# Reading the interface of a minibinder for a bacterial DUF3791 protein

The starting design is a 76-residue minibinder against a bacterial DUF3791 domain-containing protein.

Target sequence: MEANKILLQRKFARIIESLAKEAHITEEEAMGLFYTSKTYQLISQGISDLHCYADGYLVDELMLEYHLKKDIGYY

Starting design: SKPISQLSPAEARREFAAVTVEALKVIAALRASAGDSPEGRAEARFIGKMLMLFLREFALVGGITDIAELERRLLN

A model of the two together, with the target as the first chain:
């Protein structure tokens, strides 16, 4: 069980780091947003195997949840 | 699991104790795996910060104020 928890924490770290970069916020701000998010709440409840989704997908979900826009050119 | 803000103080204290045990295990494993690697050490520091912020929420609801030793263990 410790290995699963370690892998999950590493996944969360990658998601938080990517969120900070894409939203142009600090890592501490991204940590706060992540832990209060519906996305994290669903993962913590084991709903829909969301922990198995690609990091980028989960970052996109977080960006949508908080109405944040990627710096990739909205047209 | 229910949102931390909805826990009773007693529930939050129980969760704080349980999560602390797991957080310390995770950090010890990450530090051991990292060895002298700068990248591994940076990862462990980042995750330690994540876990400390998570634990601070339980501490707030549970009325736990003496967390300085835990902070040293998770952040250093």
């Amino acid at each position: 069980m410790e290995a699963n928890k370690i892998l999950l924490q590493r996944k969360f770290a990658r998601i938080i780091e990517s969120l900070a970069k894409e939203a142009h916020i600090t890592e501490e701000e991204a940590m706060g947003l992540f832990y209060t998010s519906k996305t994290y709440q669903l993962i913590s409840q084991g709903i829909s195997d969301l922990h198995c989704y690609a990091d980028g997908y989960l970052v996109d979900e977080l960006m949508l949840e908080y109405h944040l826009k990627k710096d990739i050119g909205y047209y | 699991s229910k949102p931390i803000s909805q826990l009773s103080p007693a529930e939050a204290r129980r969760e704080f104790a349980a999560v602390t045990v797991e957080a310390l295990k995770v950090i010890a494993a990450l530090r051991a795996s990292a060895g002298d690697s700068p990248e591994g050490r940076a990862e462990a520091r980042f995750i330690g910060k994540m876990l400390m912020l998570f634990l601070r929420e339980f501490a707030l609801v549970g009325g736990i104020t003496d967390i300085a030793e835990l902070e040293r263990r998770l952040l250093n």

Every structure and effect on binding here is computed rather than measured.

The binder sits on a largely helical site. Its second helix lays F46, I47, M50, L53 and F54 across a patch that includes target A13, I16, M31 and Y35. Its first helix reaches target E2, K5, I6 and Q9. Each variant changes the current lead, which at first is the starting design.

## 1. E43R/L51E

Q: On helix 2, binder E43 forms a salt bridge with target R10, and binder L51 grazes target Q9. Does E43R/L51E make the binder less sticky?

A: Yes, it is predicted to be less sticky, and the starting design stays. No reliable pose emerges. An arginine facing target R10 may be repelled, though either change could be responsible.

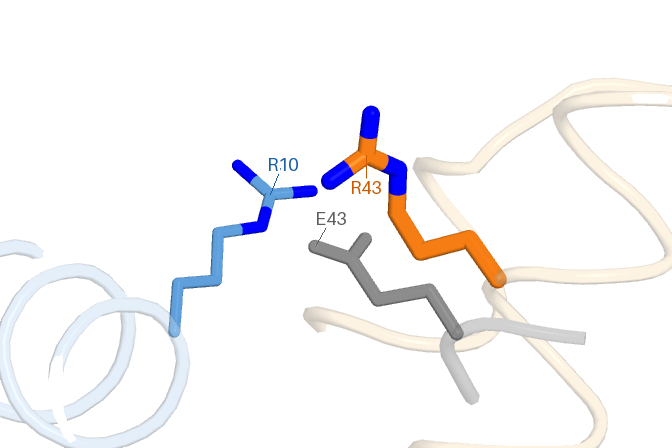
E43R is overlaid on the earlier pose near target R10, with the old side chain gray, the new one orange and target residues blue. Throughout, dashed lines are the polar contacts of just the one model drawn; the text goes by what most predictions agree on, which may be fewer bonds.

## 2. L53W

Q: Binder L53, on helix 2, rests against target M31. How is binding affected by L53W?

A: Positively, in the prediction, and this becomes the current lead. The tryptophan keeps target M31 and adds G32 and Y35. Its broad ring probably covers surface that the tiny glycine leaves open.

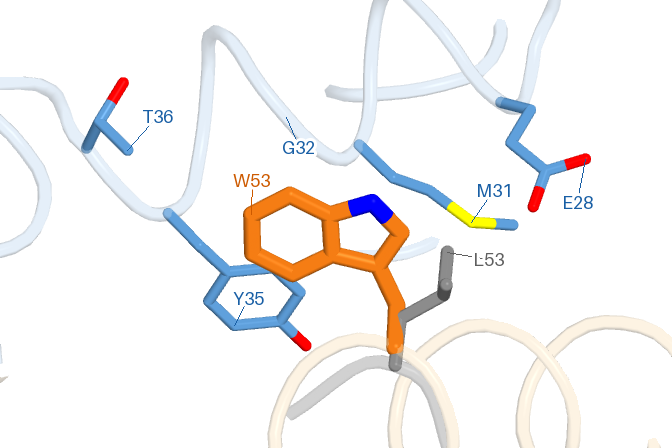
L53W is shown with target E28, M31, G32, Y35 and T36.

## 3. I47Q/F54R

Q: Binder I47 nestles against target Q9, R10 and A13, while binder F54 meets target Y35 and Y40. What is the call on I47Q/F54R: keep, cut or indifferent?

A: Cut; predicted binding is far worse, with no dependable placement. Making both hydrophobic side chains polar may spoil the packing of helix 2, but this pair cannot apportion blame.

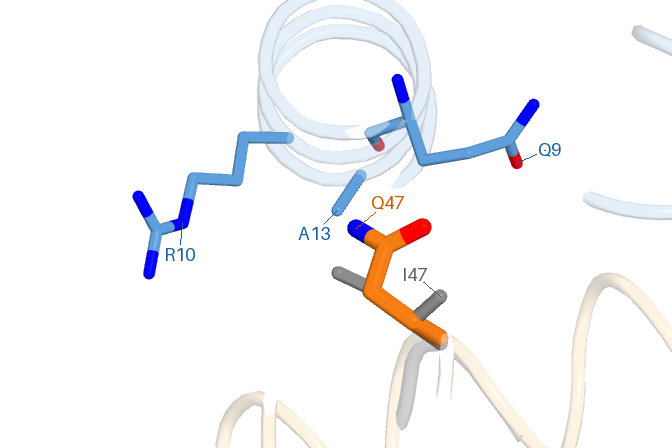
I47Q is overlaid on the earlier pose beside target Q9, R10 and A13.

## 4. K2L

Q: Binder K2, in the opening loop, has no lasting contact with the target. How does K2L bind compared with the current lead?

A: It is predicted to bind about equally and is not carried forward. Leucine finds no steady partner either, which likely explains the tie.

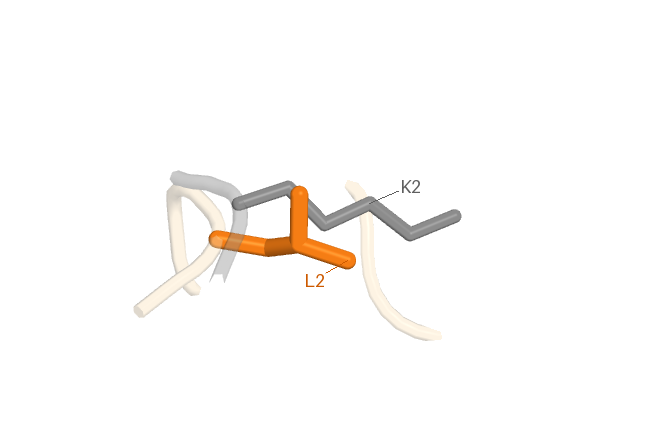
K2L is shown with no target residue near enough to draw.

## 5. I47S

Q: Binder I47 lies against target Q9, R10 and A13. Does I47S make the binder less sticky?

A: Yes, far less in the prediction, so isoleucine stays. The variant's pose is uncertain. Small, polar serine probably cannot fill the space against the target's alanine and the carbon stems of its neighbours.

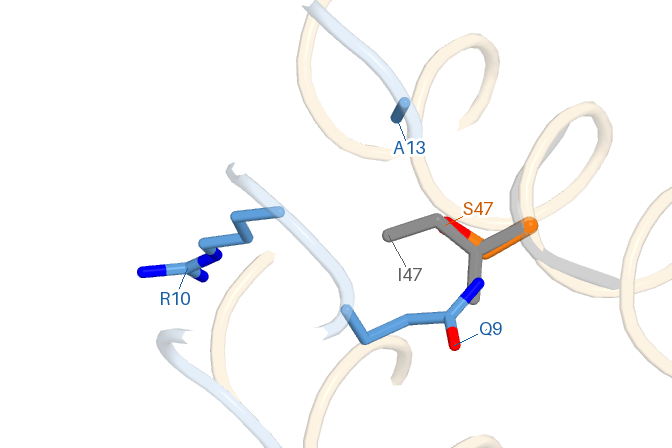
I47S is shown with target Q9, R10 and A13.

## 6. K49V/R56Y

Q: On helix 2 of the current lead, K49 only brushes target M31, and binder R56 has no regular target partner. How is binding affected by K49V/R56Y?

A: Very negatively, as modelled, and both changes are dropped. The complex has no trustworthy arrangement, and the sparse old contacts do not explain the loss. Removing positive charge may matter.

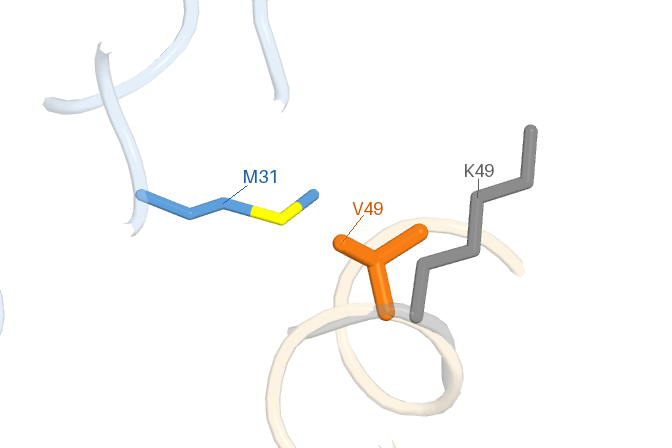
K49V is overlaid on the earlier pose beside target M31.

## 7. I47N

Q: Binder I47 touches target Q9, R10 and A13. Is I47N one to keep, cut or shrug at?

A: Cut; computed binding falls steeply, leaving no reliable pose. Asparagine is nearer isoleucine's size than serine is, so hydrophobic character and shape seem to matter as well as bulk.

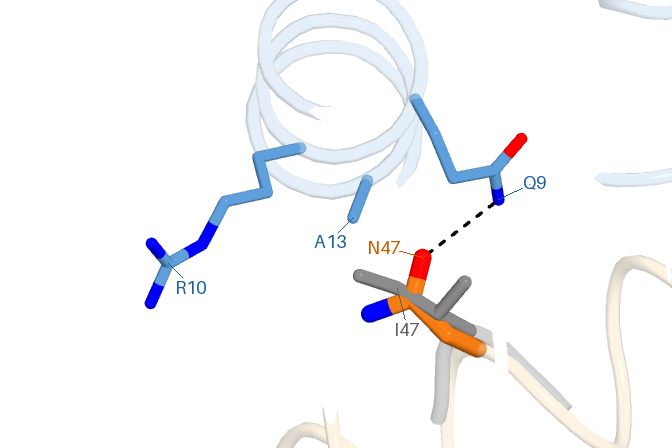
I47N is shown with target Q9, R10 and A13.

## 8. S1N/V26K

Q: Binder S1 hydrogen-bonds to target S44 and has a backbone hydrogen bond with target Q45. Binder V26, on helix 1, leans on target Q9. How does S1N/V26K compare with the current lead?

A: It is predicted to bind far more weakly and is set aside. Its contacts are unresolved. A long, positive lysine may fit poorly near target K5 and R10, although S1N could contribute.

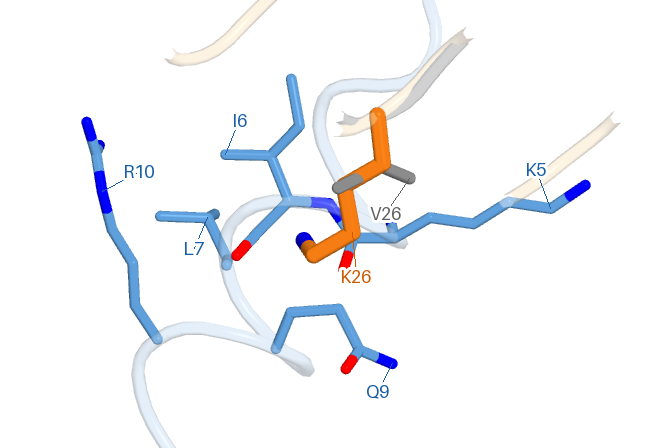
V26K is overlaid on the earlier pose among target K5, I6, L7, Q9 and R10.

## 9. K2Q

Q: Binder K2 makes no consistent contact from its loop. Does K2Q make the binder less sticky?

A: No, it is modelled as about equally sticky, and lysine stays. Glutamine also remains unengaged. Elsewhere, binder A29 loses touch with target I6, apparently at little cost.

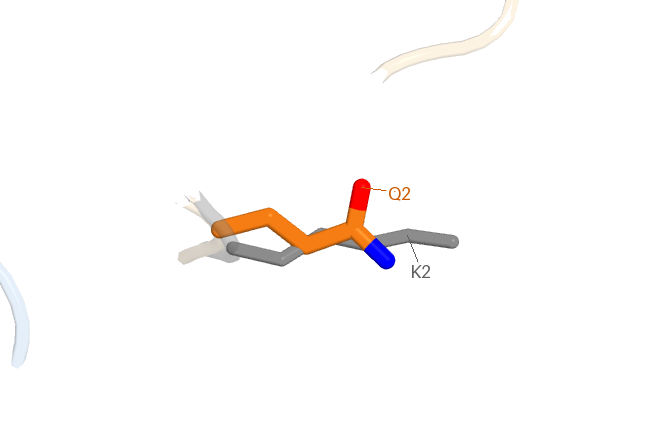
K2Q is shown without target residues, as none lies close enough.

## 10. I47Q/W53F

Q: Binder I47 meets target Q9, R10 and A13, and binder W53 covers target M31, G32 and Y35. How is binding affected by I47Q/W53F?

A: Predicted binding suffers greatly, so the current lead stands. No convincing pose appears. The smaller ring may cover less surface, but the serine and asparagine variants suggest that a polar residue at binder position 47 could be damaging enough alone.

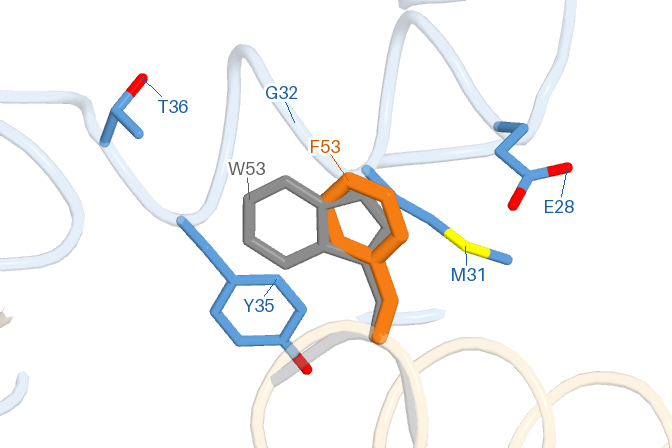
W53F is overlaid on the earlier pose near target M31, G32 and Y35.

## 11. M50R

Q: Binder M50, on helix 2, sits among target F12, A13, I16, M31 and Y35. What is the call on M50R?

A: Cut; binding is expected to be far worse, and the binder cannot be placed with confidence. Flexible, nonpolar methionine suits this hydrophobic pocket, whereas arginine would probably bury an unpaired charge.

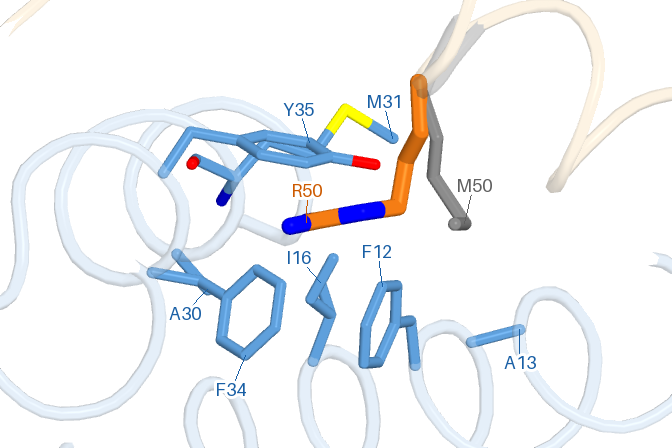
M50R is overlaid on the earlier pose among target F12, A13, I16, M31 and Y35.

## 12. V26H

Q: Binder V26 rests on target Q9. How does V26H bind compared with the current lead?

A: Far more weakly, by prediction, so valine stays. The new contacts are uncertain. Histidine, like lysine, is larger and more polar than valine, suggesting that this spot favors a compact hydrophobic side chain.

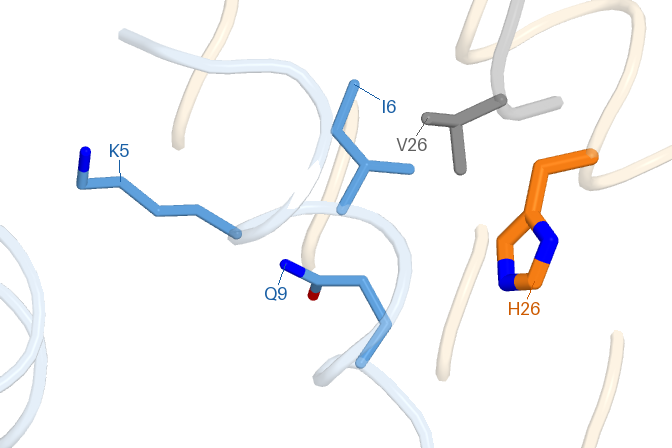
V26H is shown with target K5, I6 and Q9.

## 13. S1Q/F46R

Q: Binder S1 hydrogen-bonds with target S44 and Q45, while binder F46 spreads over target A13, I16, E27 and M31. Does S1Q/F46R make the binder less sticky?

A: Yes, much less in the prediction, and neither change is kept. No clear binding mode emerges. Losing an aromatic ring from the hydrophobic patch is a plausible cause, but its effect cannot be separated from that of S1Q.

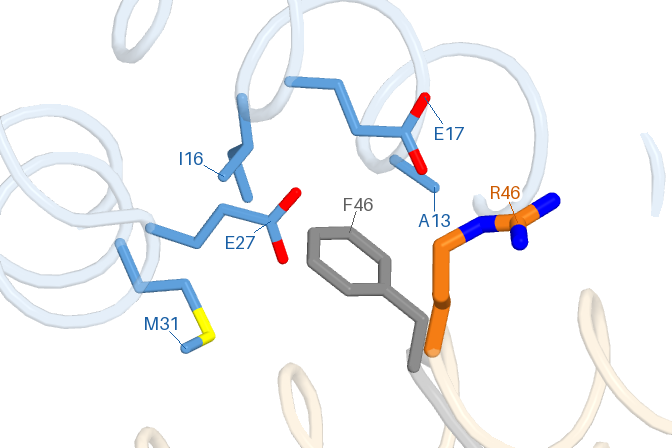
F46R is shown with target A13, I16, E17, E27 and M31.

## 14. K49I

Q: Binder K49 makes only glancing contact with target M31. How is binding affected by K49I?

A: Very negatively, as computed, and the change is dropped. The pose is unreliable, and so slight an old contact hardly explains why. A long, positive side chain may be valuable near the acidic target residues E27 and E28.

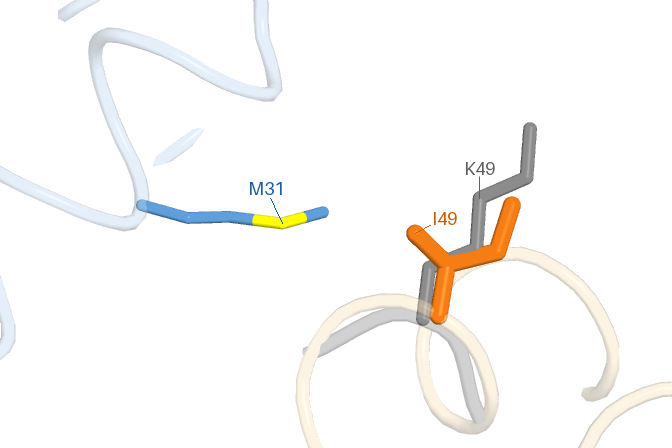
K49I is overlaid on the earlier pose beside target M31.

## 15. L51Y

Q: Binder L51 just reaches target Q9. What is the call on L51Y: keep, cut or indifferent?

A: Keep; predicted binding improves greatly, and the current lead now carries L53W/L51Y. Tyrosine lies against target Q9, probably because its flat ring reaches farther than leucine.

Binder E22, M50 and W53 gain packing with target K5, Q9 and T36, respectively. Meanwhile binder A29 and L30 leave target I6, and binder I47 leaves target A13. Some benefit may come from this wider resettling.

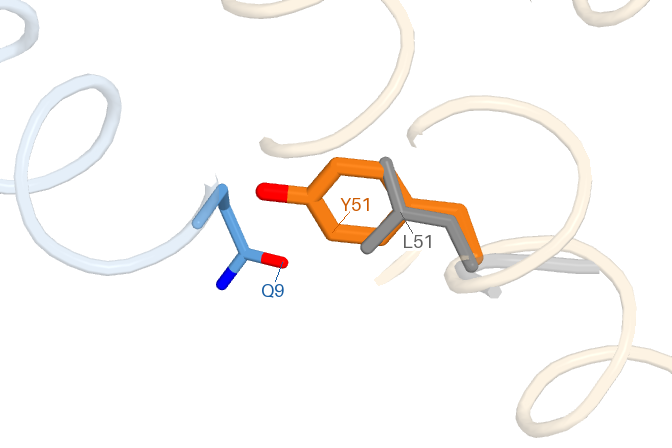
L51Y is shown with target Q9.

## 16. K49R/F54R

Q: Binder K49 now rests on target M31, and binder F54 on target Y35 and Y40. How does K49R/F54R compare with the current lead?

A: It is predicted to bind more tightly, and both changes are carried forward. Binder R49 keeps target M31 and forms salt bridges with E27 and E28. Binder R54 lies along target Y35 and hydrogen-bonds to Y40, while binder W53 loses target T36. Arginine's reach and polar tip plausibly help, though neither change is isolated here.

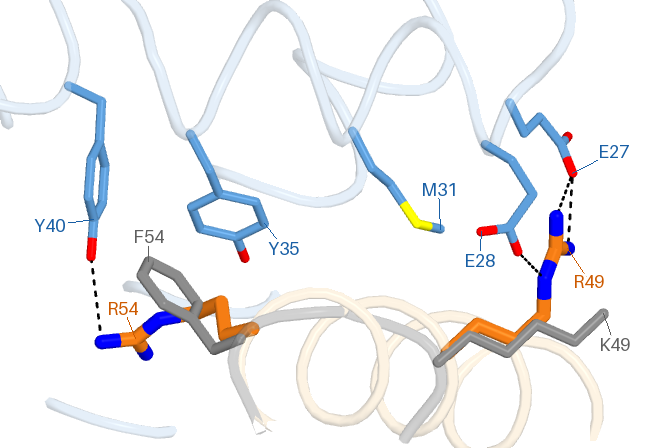
K49R/F54R is shown with target E27, E28, M31, Y35 and Y40.

## 17. R49H

Q: Binder R49 pairs with target E27 and E28 and touches M31. Does R49H make the binder less sticky?

A: Yes, far less as modelled, so arginine stays. Histidine holds no lasting contact, and the pose shifts. Shorter and mostly uncharged, it probably cannot engage the glutamates, a limitation valine and isoleucine share.

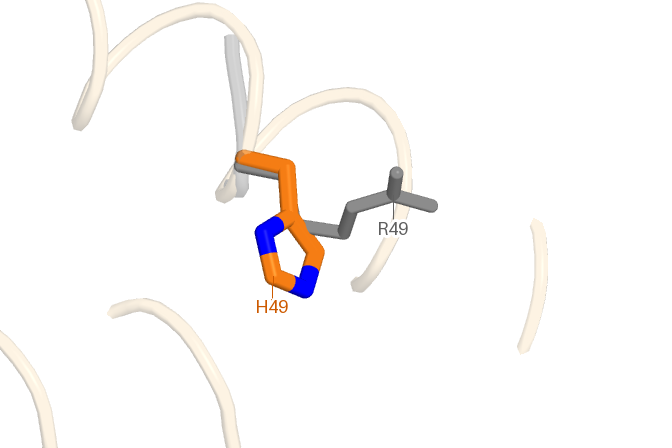
R49H is shown with the old binder overlaid on the new pose and no target residue near enough to draw.

## 18. R54L

Q: Binder R54 lies along target Y35 and hydrogen-bonds to target Y40. How is binding affected by R54L?

A: It isn't, really, in the prediction, and arginine is retained. Leucine still touches target Y35 but lacks the hydrogen bond, suggesting that this bond is dispensable.

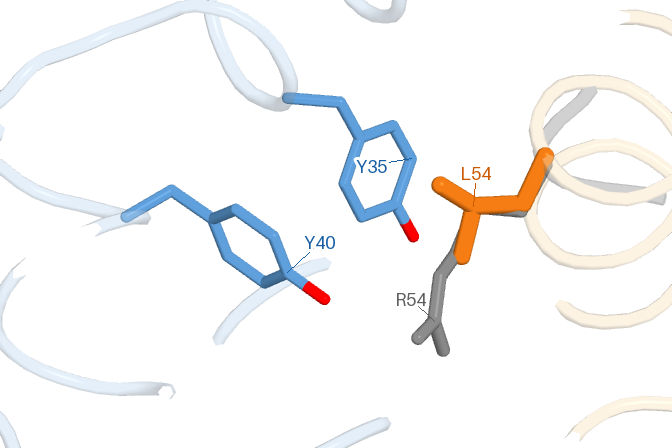
R54L is shown with target Y35 and Y40.

## What this target wants

The best design carries K49R/L51Y/L53W/F54R. Its predicted binding is far better than the starting design's, and its interface is modelled with confidence.

Final sequence: SKPISQLSPAEARREFAAVTVEALKVIAALRASAGDSPEGRAEARFIGRMYMWRLREFALVGGITDIAELERRLLN

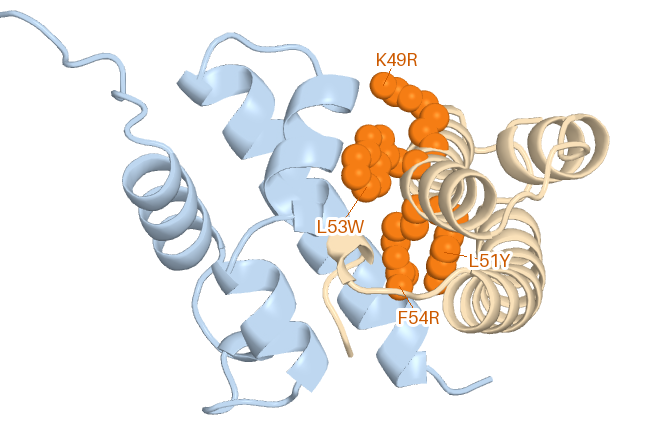
The whole final complex shows the target in pale blue, the binder in pale orange and side chains that differ from the start as orange spheres.

The predictions favor a hydrophobic centre on binder helix 2, built from F46, I47 and M50, with compact V26 supporting it from helix 1. Large aromatics extend the packing: binder Y51 against target Q9, and binder W53 over target M31, G32 and Y35.

At the rim they favor complementary charge, especially a long, positive side chain at binder position 49 facing target E27 and E28. Binder E43 and E22 pair with target R10 and K5, though their individual worth is untested. Binder position 54 accepts arginine or leucine against target Y35, and position 2 tolerates both replacements tried.

The predictions argue against polar residues at binder position 47, charge in the pocket around M50, larger polar side chains at 26, and shorter, uncharged ones at 49.